Client: My target is a bacterial type II toxin-antitoxin system toxin of the RelE/ParE family: MQIRWLPSAAEDLEGIHEYLSSNHPNYAARTIRAIYEAVQGLRRFPYRGRPTSEPGVRVMQLPRSPYLIFYRLHEGAIEVLYIRHGAQDNPL

My starting nanobody, numbered sequentially along the chain, is: EVQLVESGGGVVQPGGSLRLSCVASRITDKINSRAWYRQTPGNQRDWLATIYGRTMIFYADSVKGRFTVSRDNAKNTVYLQMNSLRPEDTALYYCRDRRDGYWGQGTLVTVSS

The two are predicted to dock like this:
Amino acid sequence: MQIRWLPSAAEDLEGIHEYLSSNHPNYAARTIRAIYEAVQGLRRFPYRGRPTSEPGVRVMQLPRSPYLIFYRLHEGAIEVLYIRHGAQDNPL
Amino acid sequence: EVQLVESGGGVVQPGGSLRLSCVASRITDKINSRAWYRQTPGNQRDWLATIYGRTMIFYADSVKGRFTVSRDNAKNTVYLQMNSLRPEDTALYYCRDRRDGYWGQGTLVTVSS
């Protein structure tokens, strides 16, 4: 199953990297790697994330990180839609 | 302030290849990102790929399998290898260091018969 990073998710990832590089540099690379590996894992377990209120959209939380990865299964691919911090206004 | 300089653009026939270079004017520390974008007149810049550190590379679906990002830390340079070029790849190509938010002048790639 193919992984597709939508531009919005790529922007969110770069914003996370910028924030962490400035404020928590010891976590920056590990967090990006954790997100990458969690998304790659969806190739084997595409339903690991829980359903959200938006039809077709699932959310996965990293075990040691506050980030939520929103994705959908579309046309035989996993599309990474956006990434949110768990303490943001719309953490679901 | 980091200033990024793109080079390696040119005119190539469909199916051809080019390698673009992105050189940073100052060495940044251990963990940084570099992103490639392209732009046609009257349109927003399109994200193509981002490299984090040495090995974590993310590609837009439109270029996956045709474009490859690599870096040479000793030269403070990130490369974009473009293969199987199509007329739709004609654009001004930019690289960016997200930490500084700076956009260079870009390097023009023209794919035409």

Consultant: All the structures and binding effects here are predictions, so they may be mistaken.

Client: What does Y52F in the nanobody's CDR2 do?

Consultant: Y52F is predicted to bind much more tightly. The ring still lies against target L13, E14, H17 and I32, but the hydrogen bond to the E14 backbone goes and the pose shifts. This partly hydrophobic patch may prefer a ring without a hydroxyl. This design becomes the current lead.

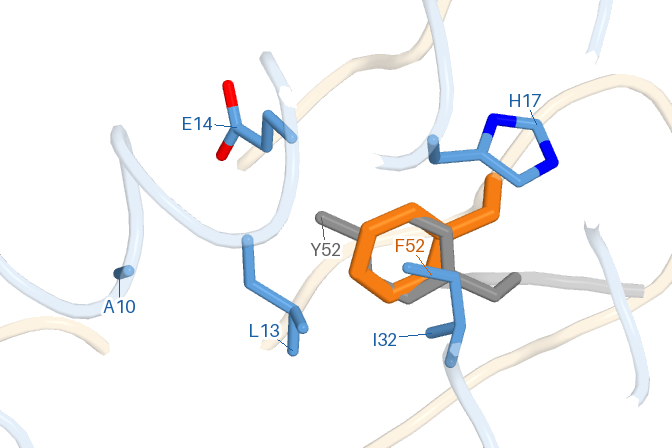
Y52F near target L13, E14, H17 and I32, with the old side chain gray, the new one orange and target residues blue. Dashes in these pictures mark polar contacts in a single prediction; the text goes by what most predictions agree on, which may be fewer bonds.

Client: What about F58G, also in CDR2?

Consultant: It is a far poorer predicted binder. Binder F58 rests against target I32, R33 and Y36, and with glycine no reliable pose emerges. Removing the side chain probably leaves that surface uncovered.

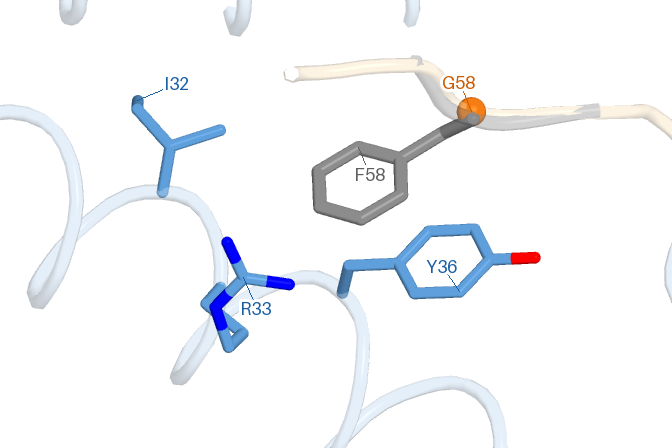
F58G laid onto the current lead's pose, beside target I32, R33 and Y36.

Client: And F52L?

Consultant: F52L is expected to hurt badly. Leucine keeps target E14 and H17 but loses L13 and I32, suggesting that it cannot reach the hydrophobic part of the patch.

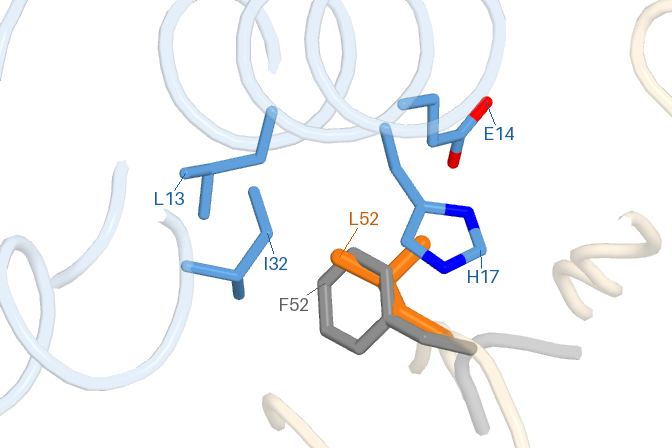
F52L with target L13, E14, H17 and I32.

Client: How does F58K fare?

Consultant: It underperforms severely in silico, with no dependable pose. Lysine likely brings an unwelcome positive charge near target R33 while covering I32 and Y36 poorly.

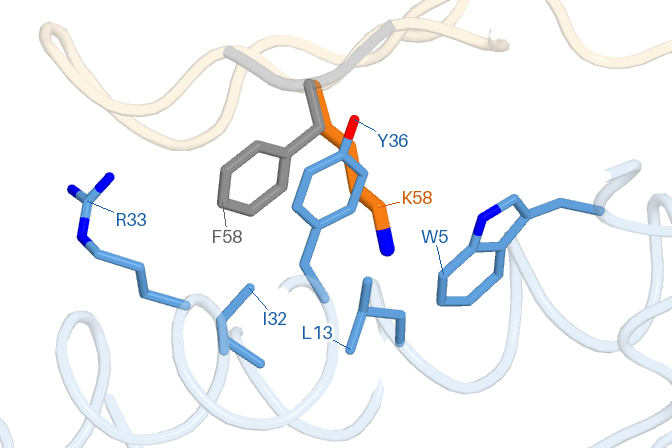
F58K overlaid on the current lead's pose, near target I32, R33 and Y36.

Client: What happens with M56Y in CDR2?

Consultant: This mutation is predicted to weaken binding greatly. Methionine touches target A29, I32 and R33, whereas tyrosine loses A29. A rigid ring may fit poorly against this stretch of helix.

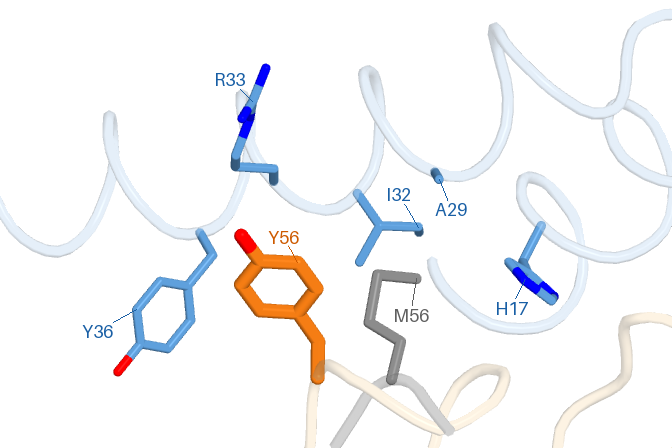
M56Y with target A29, I32 and R33.

Client: And G53K, in the same loop?

Consultant: G53K is predicted to bind much more weakly. Both residues only graze target H17, so the contacts don't explain it. The loop may need glycine's backbone freedom.

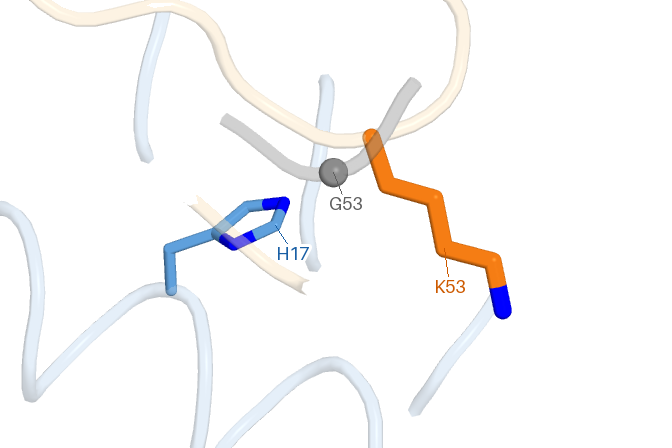
G53K beside target H17.

Client: What does R98G do in CDR3?

Consultant: It outperforms the current lead in silico. Arginine forms a salt bridge with target E18, hydrogen-bonds to the E11 backbone and touches E14 and G15, while glycine merely brushes E14 and E18. However, binder Y37 gains contact with target A10 and a hydrogen bond to E14, and binder R96 settles against E11. Removing the long side chain may let these neighbors seat better. R98G joins Y52F in the current lead.

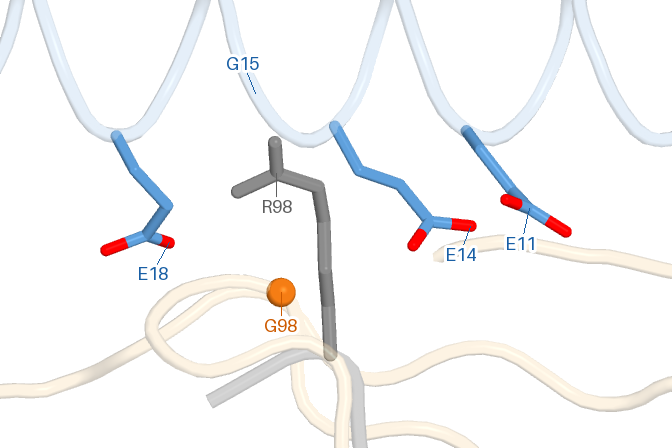
R98G with target E11, E14, G15 and E18.

Client: How about F52V?

Consultant: Valine makes a much poorer predicted binder. Of the ring's partners, target L13, H17 and I32, only H17 remains. As with leucine, hydrophobicity without reach seems insufficient.

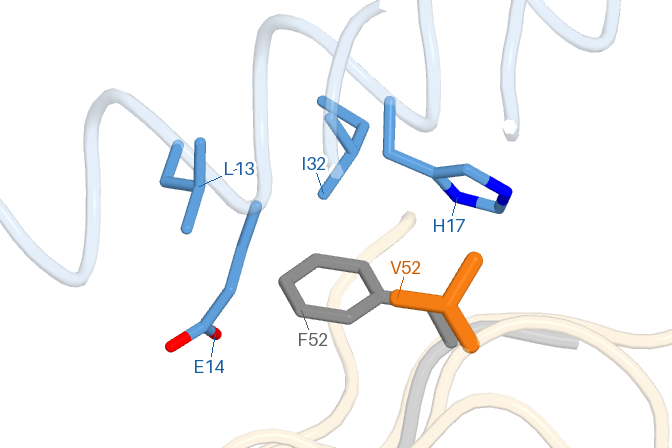
F52V with target L13, E14, H17 and I32.

Client: And R96Y in CDR3?

Consultant: R96Y is predicted to weaken binding. Arginine forms salt bridges with target E11 and E14, whereas tyrosine hydrogen-bonds to target Q40 and R43 in a different pose. The positive charge probably helps hold the nanobody against the acidic helix.

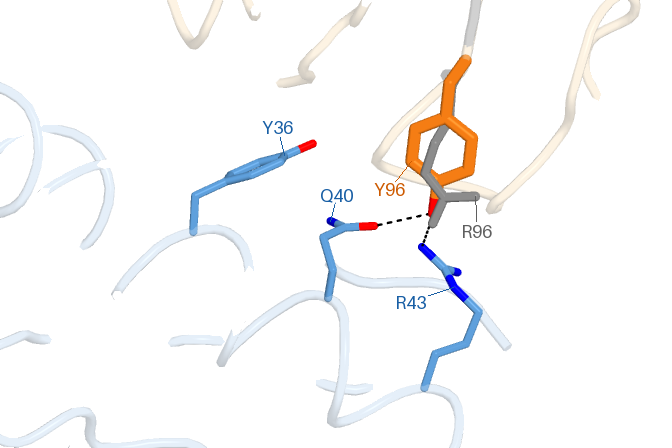
R96Y near target Y36, Q40 and R43, with the old binder laid onto the new pose.

Client: What comes of M56L?

Consultant: M56L is predicted to bind more tightly. Leucine keeps target A29 and I32 and lets go of R33. Elsewhere, binder K30 gains a salt bridge with target E18, and binder K64 a hydrogen bond to target Y36. A compact aliphatic side chain may suit this small hydrophobic spot. The current lead now carries Y52F, R98G and M56L.

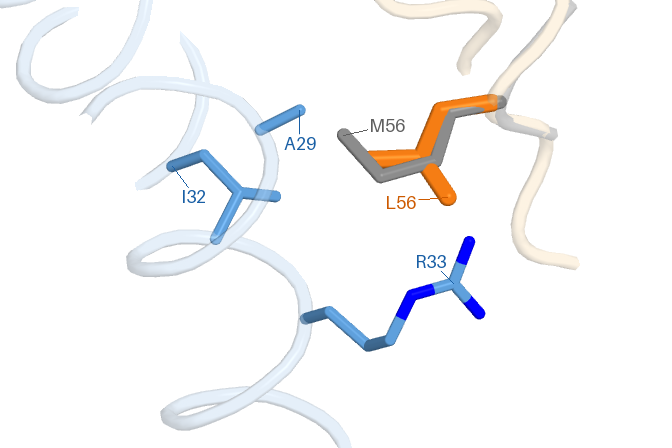
M56L with target A29, I32 and R33.

Client: What about F52W?

Consultant: Tryptophan is expected to hurt greatly, and it yields no trustworthy pose. Its double ring may be too large for the space between target L13, H17 and I32.

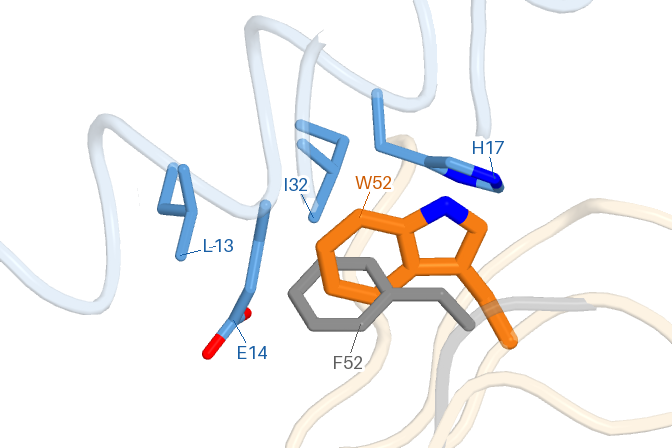
F52W placed on the current lead's pose, among target L13, E14, H17 and I32.

Client: And T50H in CDR2?

Consultant: Predicted binding is essentially unchanged. Threonine scarcely reaches target E14, while histidine touches A10, L13 and E14 and hydrogen-bonds to E14 and the A10 backbone. But binder Y59 and K64 lose their hydrogen bonds to target Y36, and binder F58 leaves target R33. Gains and losses may cancel, and the current lead keeps T50.

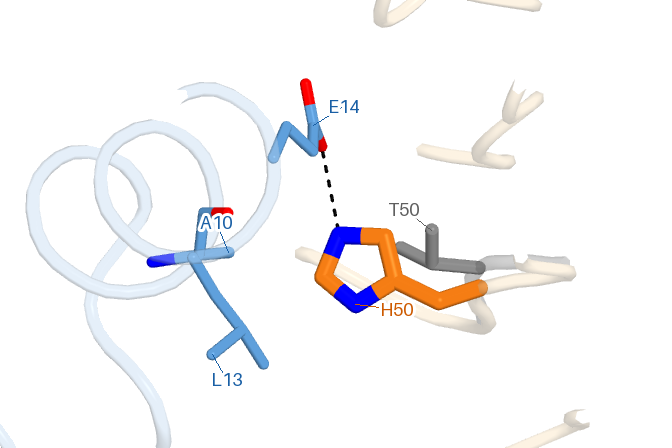
T50H with target A10, L13 and E14.

Client: How does F58L compare?

Consultant: It performs about equally in silico. Leucine keeps target Y36 but gives up I32 and R33. Binder S33 gains a hydrogen bond to target H17, while binder K30 loses its bonds to target E18 and S22. Hydrophobic cover of Y36 may be enough, though F58 stays.

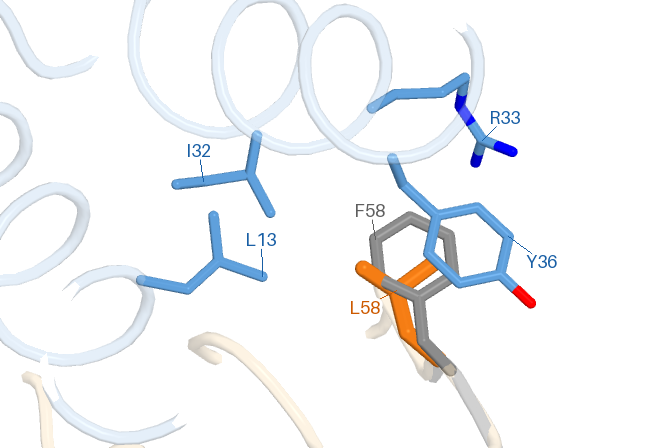
F58L with target L13, I32, R33 and Y36.

Client: And F58Q?

Consultant: F58Q is a far poorer predicted binder, without a convincing pose. Glutamine is roughly leucine's size, so its polarity is the likely problem beside target I32 and Y36.

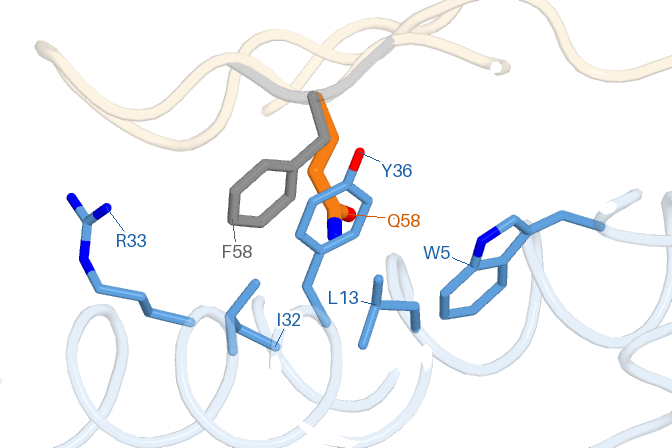
F58Q set on the current lead's pose, near target I32, R33 and Y36.

Client: What does F52N do?

Consultant: It is predicted to weaken binding sharply, and no credible pose appears. A short polar amide presumably cannot replace the ring against target L13, H17 and I32.

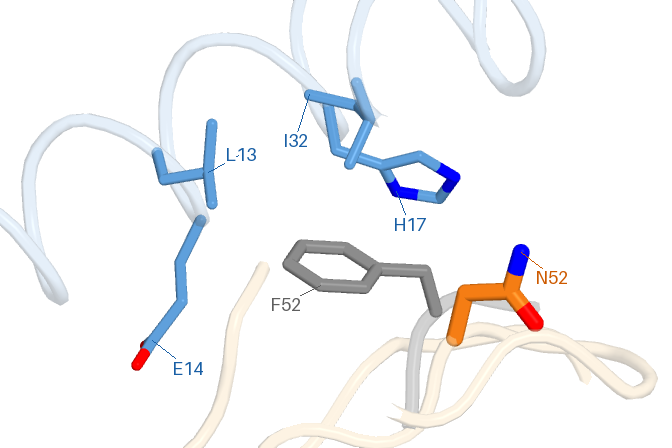
F52N laid onto the current lead's pose, near target L13, H17 and I32.

Client: And F52Q?

Consultant: Glutamine also underperforms by a wide margin in silico, again with no reliable pose. Extra length apparently doesn't make an amide suit target L13 and I32.

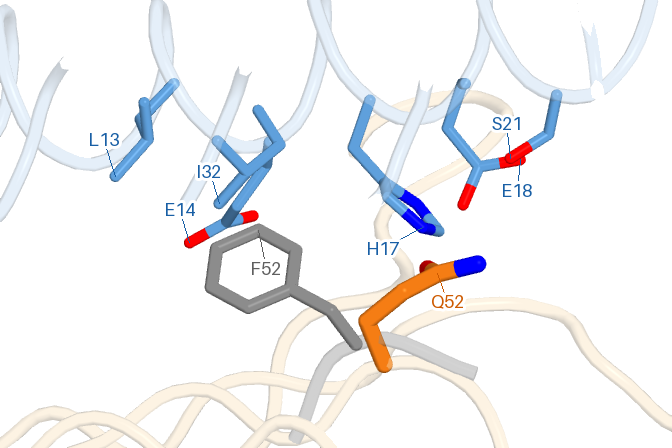
F52Q overlaid on the current lead's pose, near target L13, H17 and I32.

Client: How about F58I?

Consultant: F58I is expected neither to help nor to hurt appreciably. Like leucine, isoleucine holds target Y36 and loses I32 and R33. Binder Y59 and K64 lose their hydrogen bonds to Y36, but K64 also moves away from the like-charged target R43, which may compensate. The current lead stands.

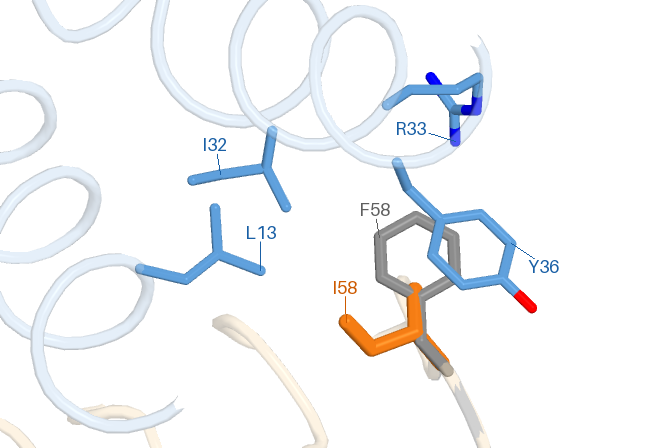
F58I with target L13, I32, R33 and Y36.

Client: What about T50Y?

Consultant: T50Y is predicted to bind far more weakly. Tyrosine presses against target E14 without histidine's hydrogen bonds, and binder K30 loses target E18 and S22. The larger ring may push the interface out of alignment.

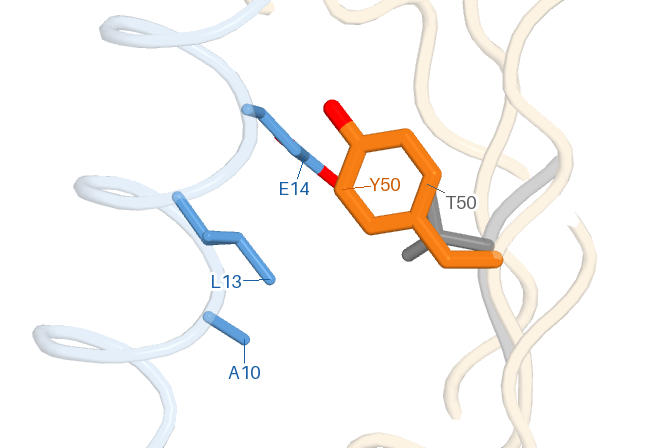
T50Y with target A10, L13 and E14.

Client: Which design is best overall?

Consultant: The one with Y52F, M56L and R98G, a far better predicted binder than the start, with a confidently modelled interface: EVQLVESGGGVVQPGGSLRLSCVASRITDKINSRAWYRQTPGNQRDWLATIFGRTLIFYADSVKGRFTVSRDNAKNTVYLQMNSLRPEDTALYYCRDGRDGYWGQGTLVTVSS

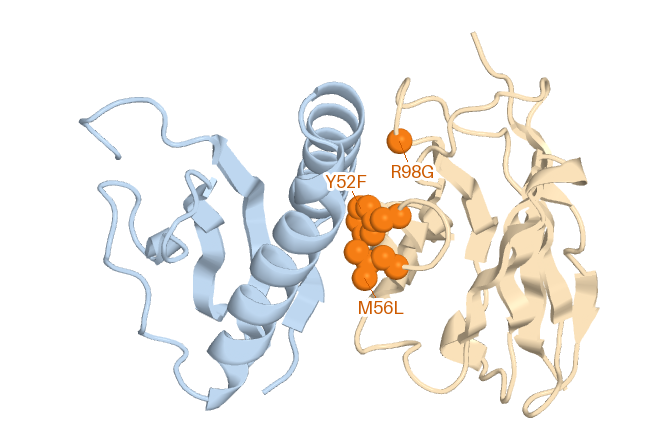
The whole final complex, target pale blue and binder pale orange, with side chains that differ from the start as orange spheres.

Client: So what does this target want from a binder?

Consultant: The predictions favor hydrophobic CDR2 side chains of the right size. Binder position 52 needs phenylalanine against target L13, H17 and I32, since every alternative tried does much worse. Position 56 does best with leucine against target A29 and I32. Position 58 accepts phenylalanine, leucine or isoleucine against target Y36.

Around that core, they favor binder R96 paired with target E11 and E14, and glycine at binder positions 53 and 98. In the final model, binder K30 and S33 also engage target E18, while framework Y37 and W47 cover target W5, P7 and A10.

They argue against glycine, lysine or glutamine at binder position 58, lysine at 53, and tyrosine at 50, 56 or 96. Extra polar contacts alone are no guarantee: histidine at 50 adds hydrogen bonds without predicted benefit, and arginine at 98 is better removed despite its salt bridge.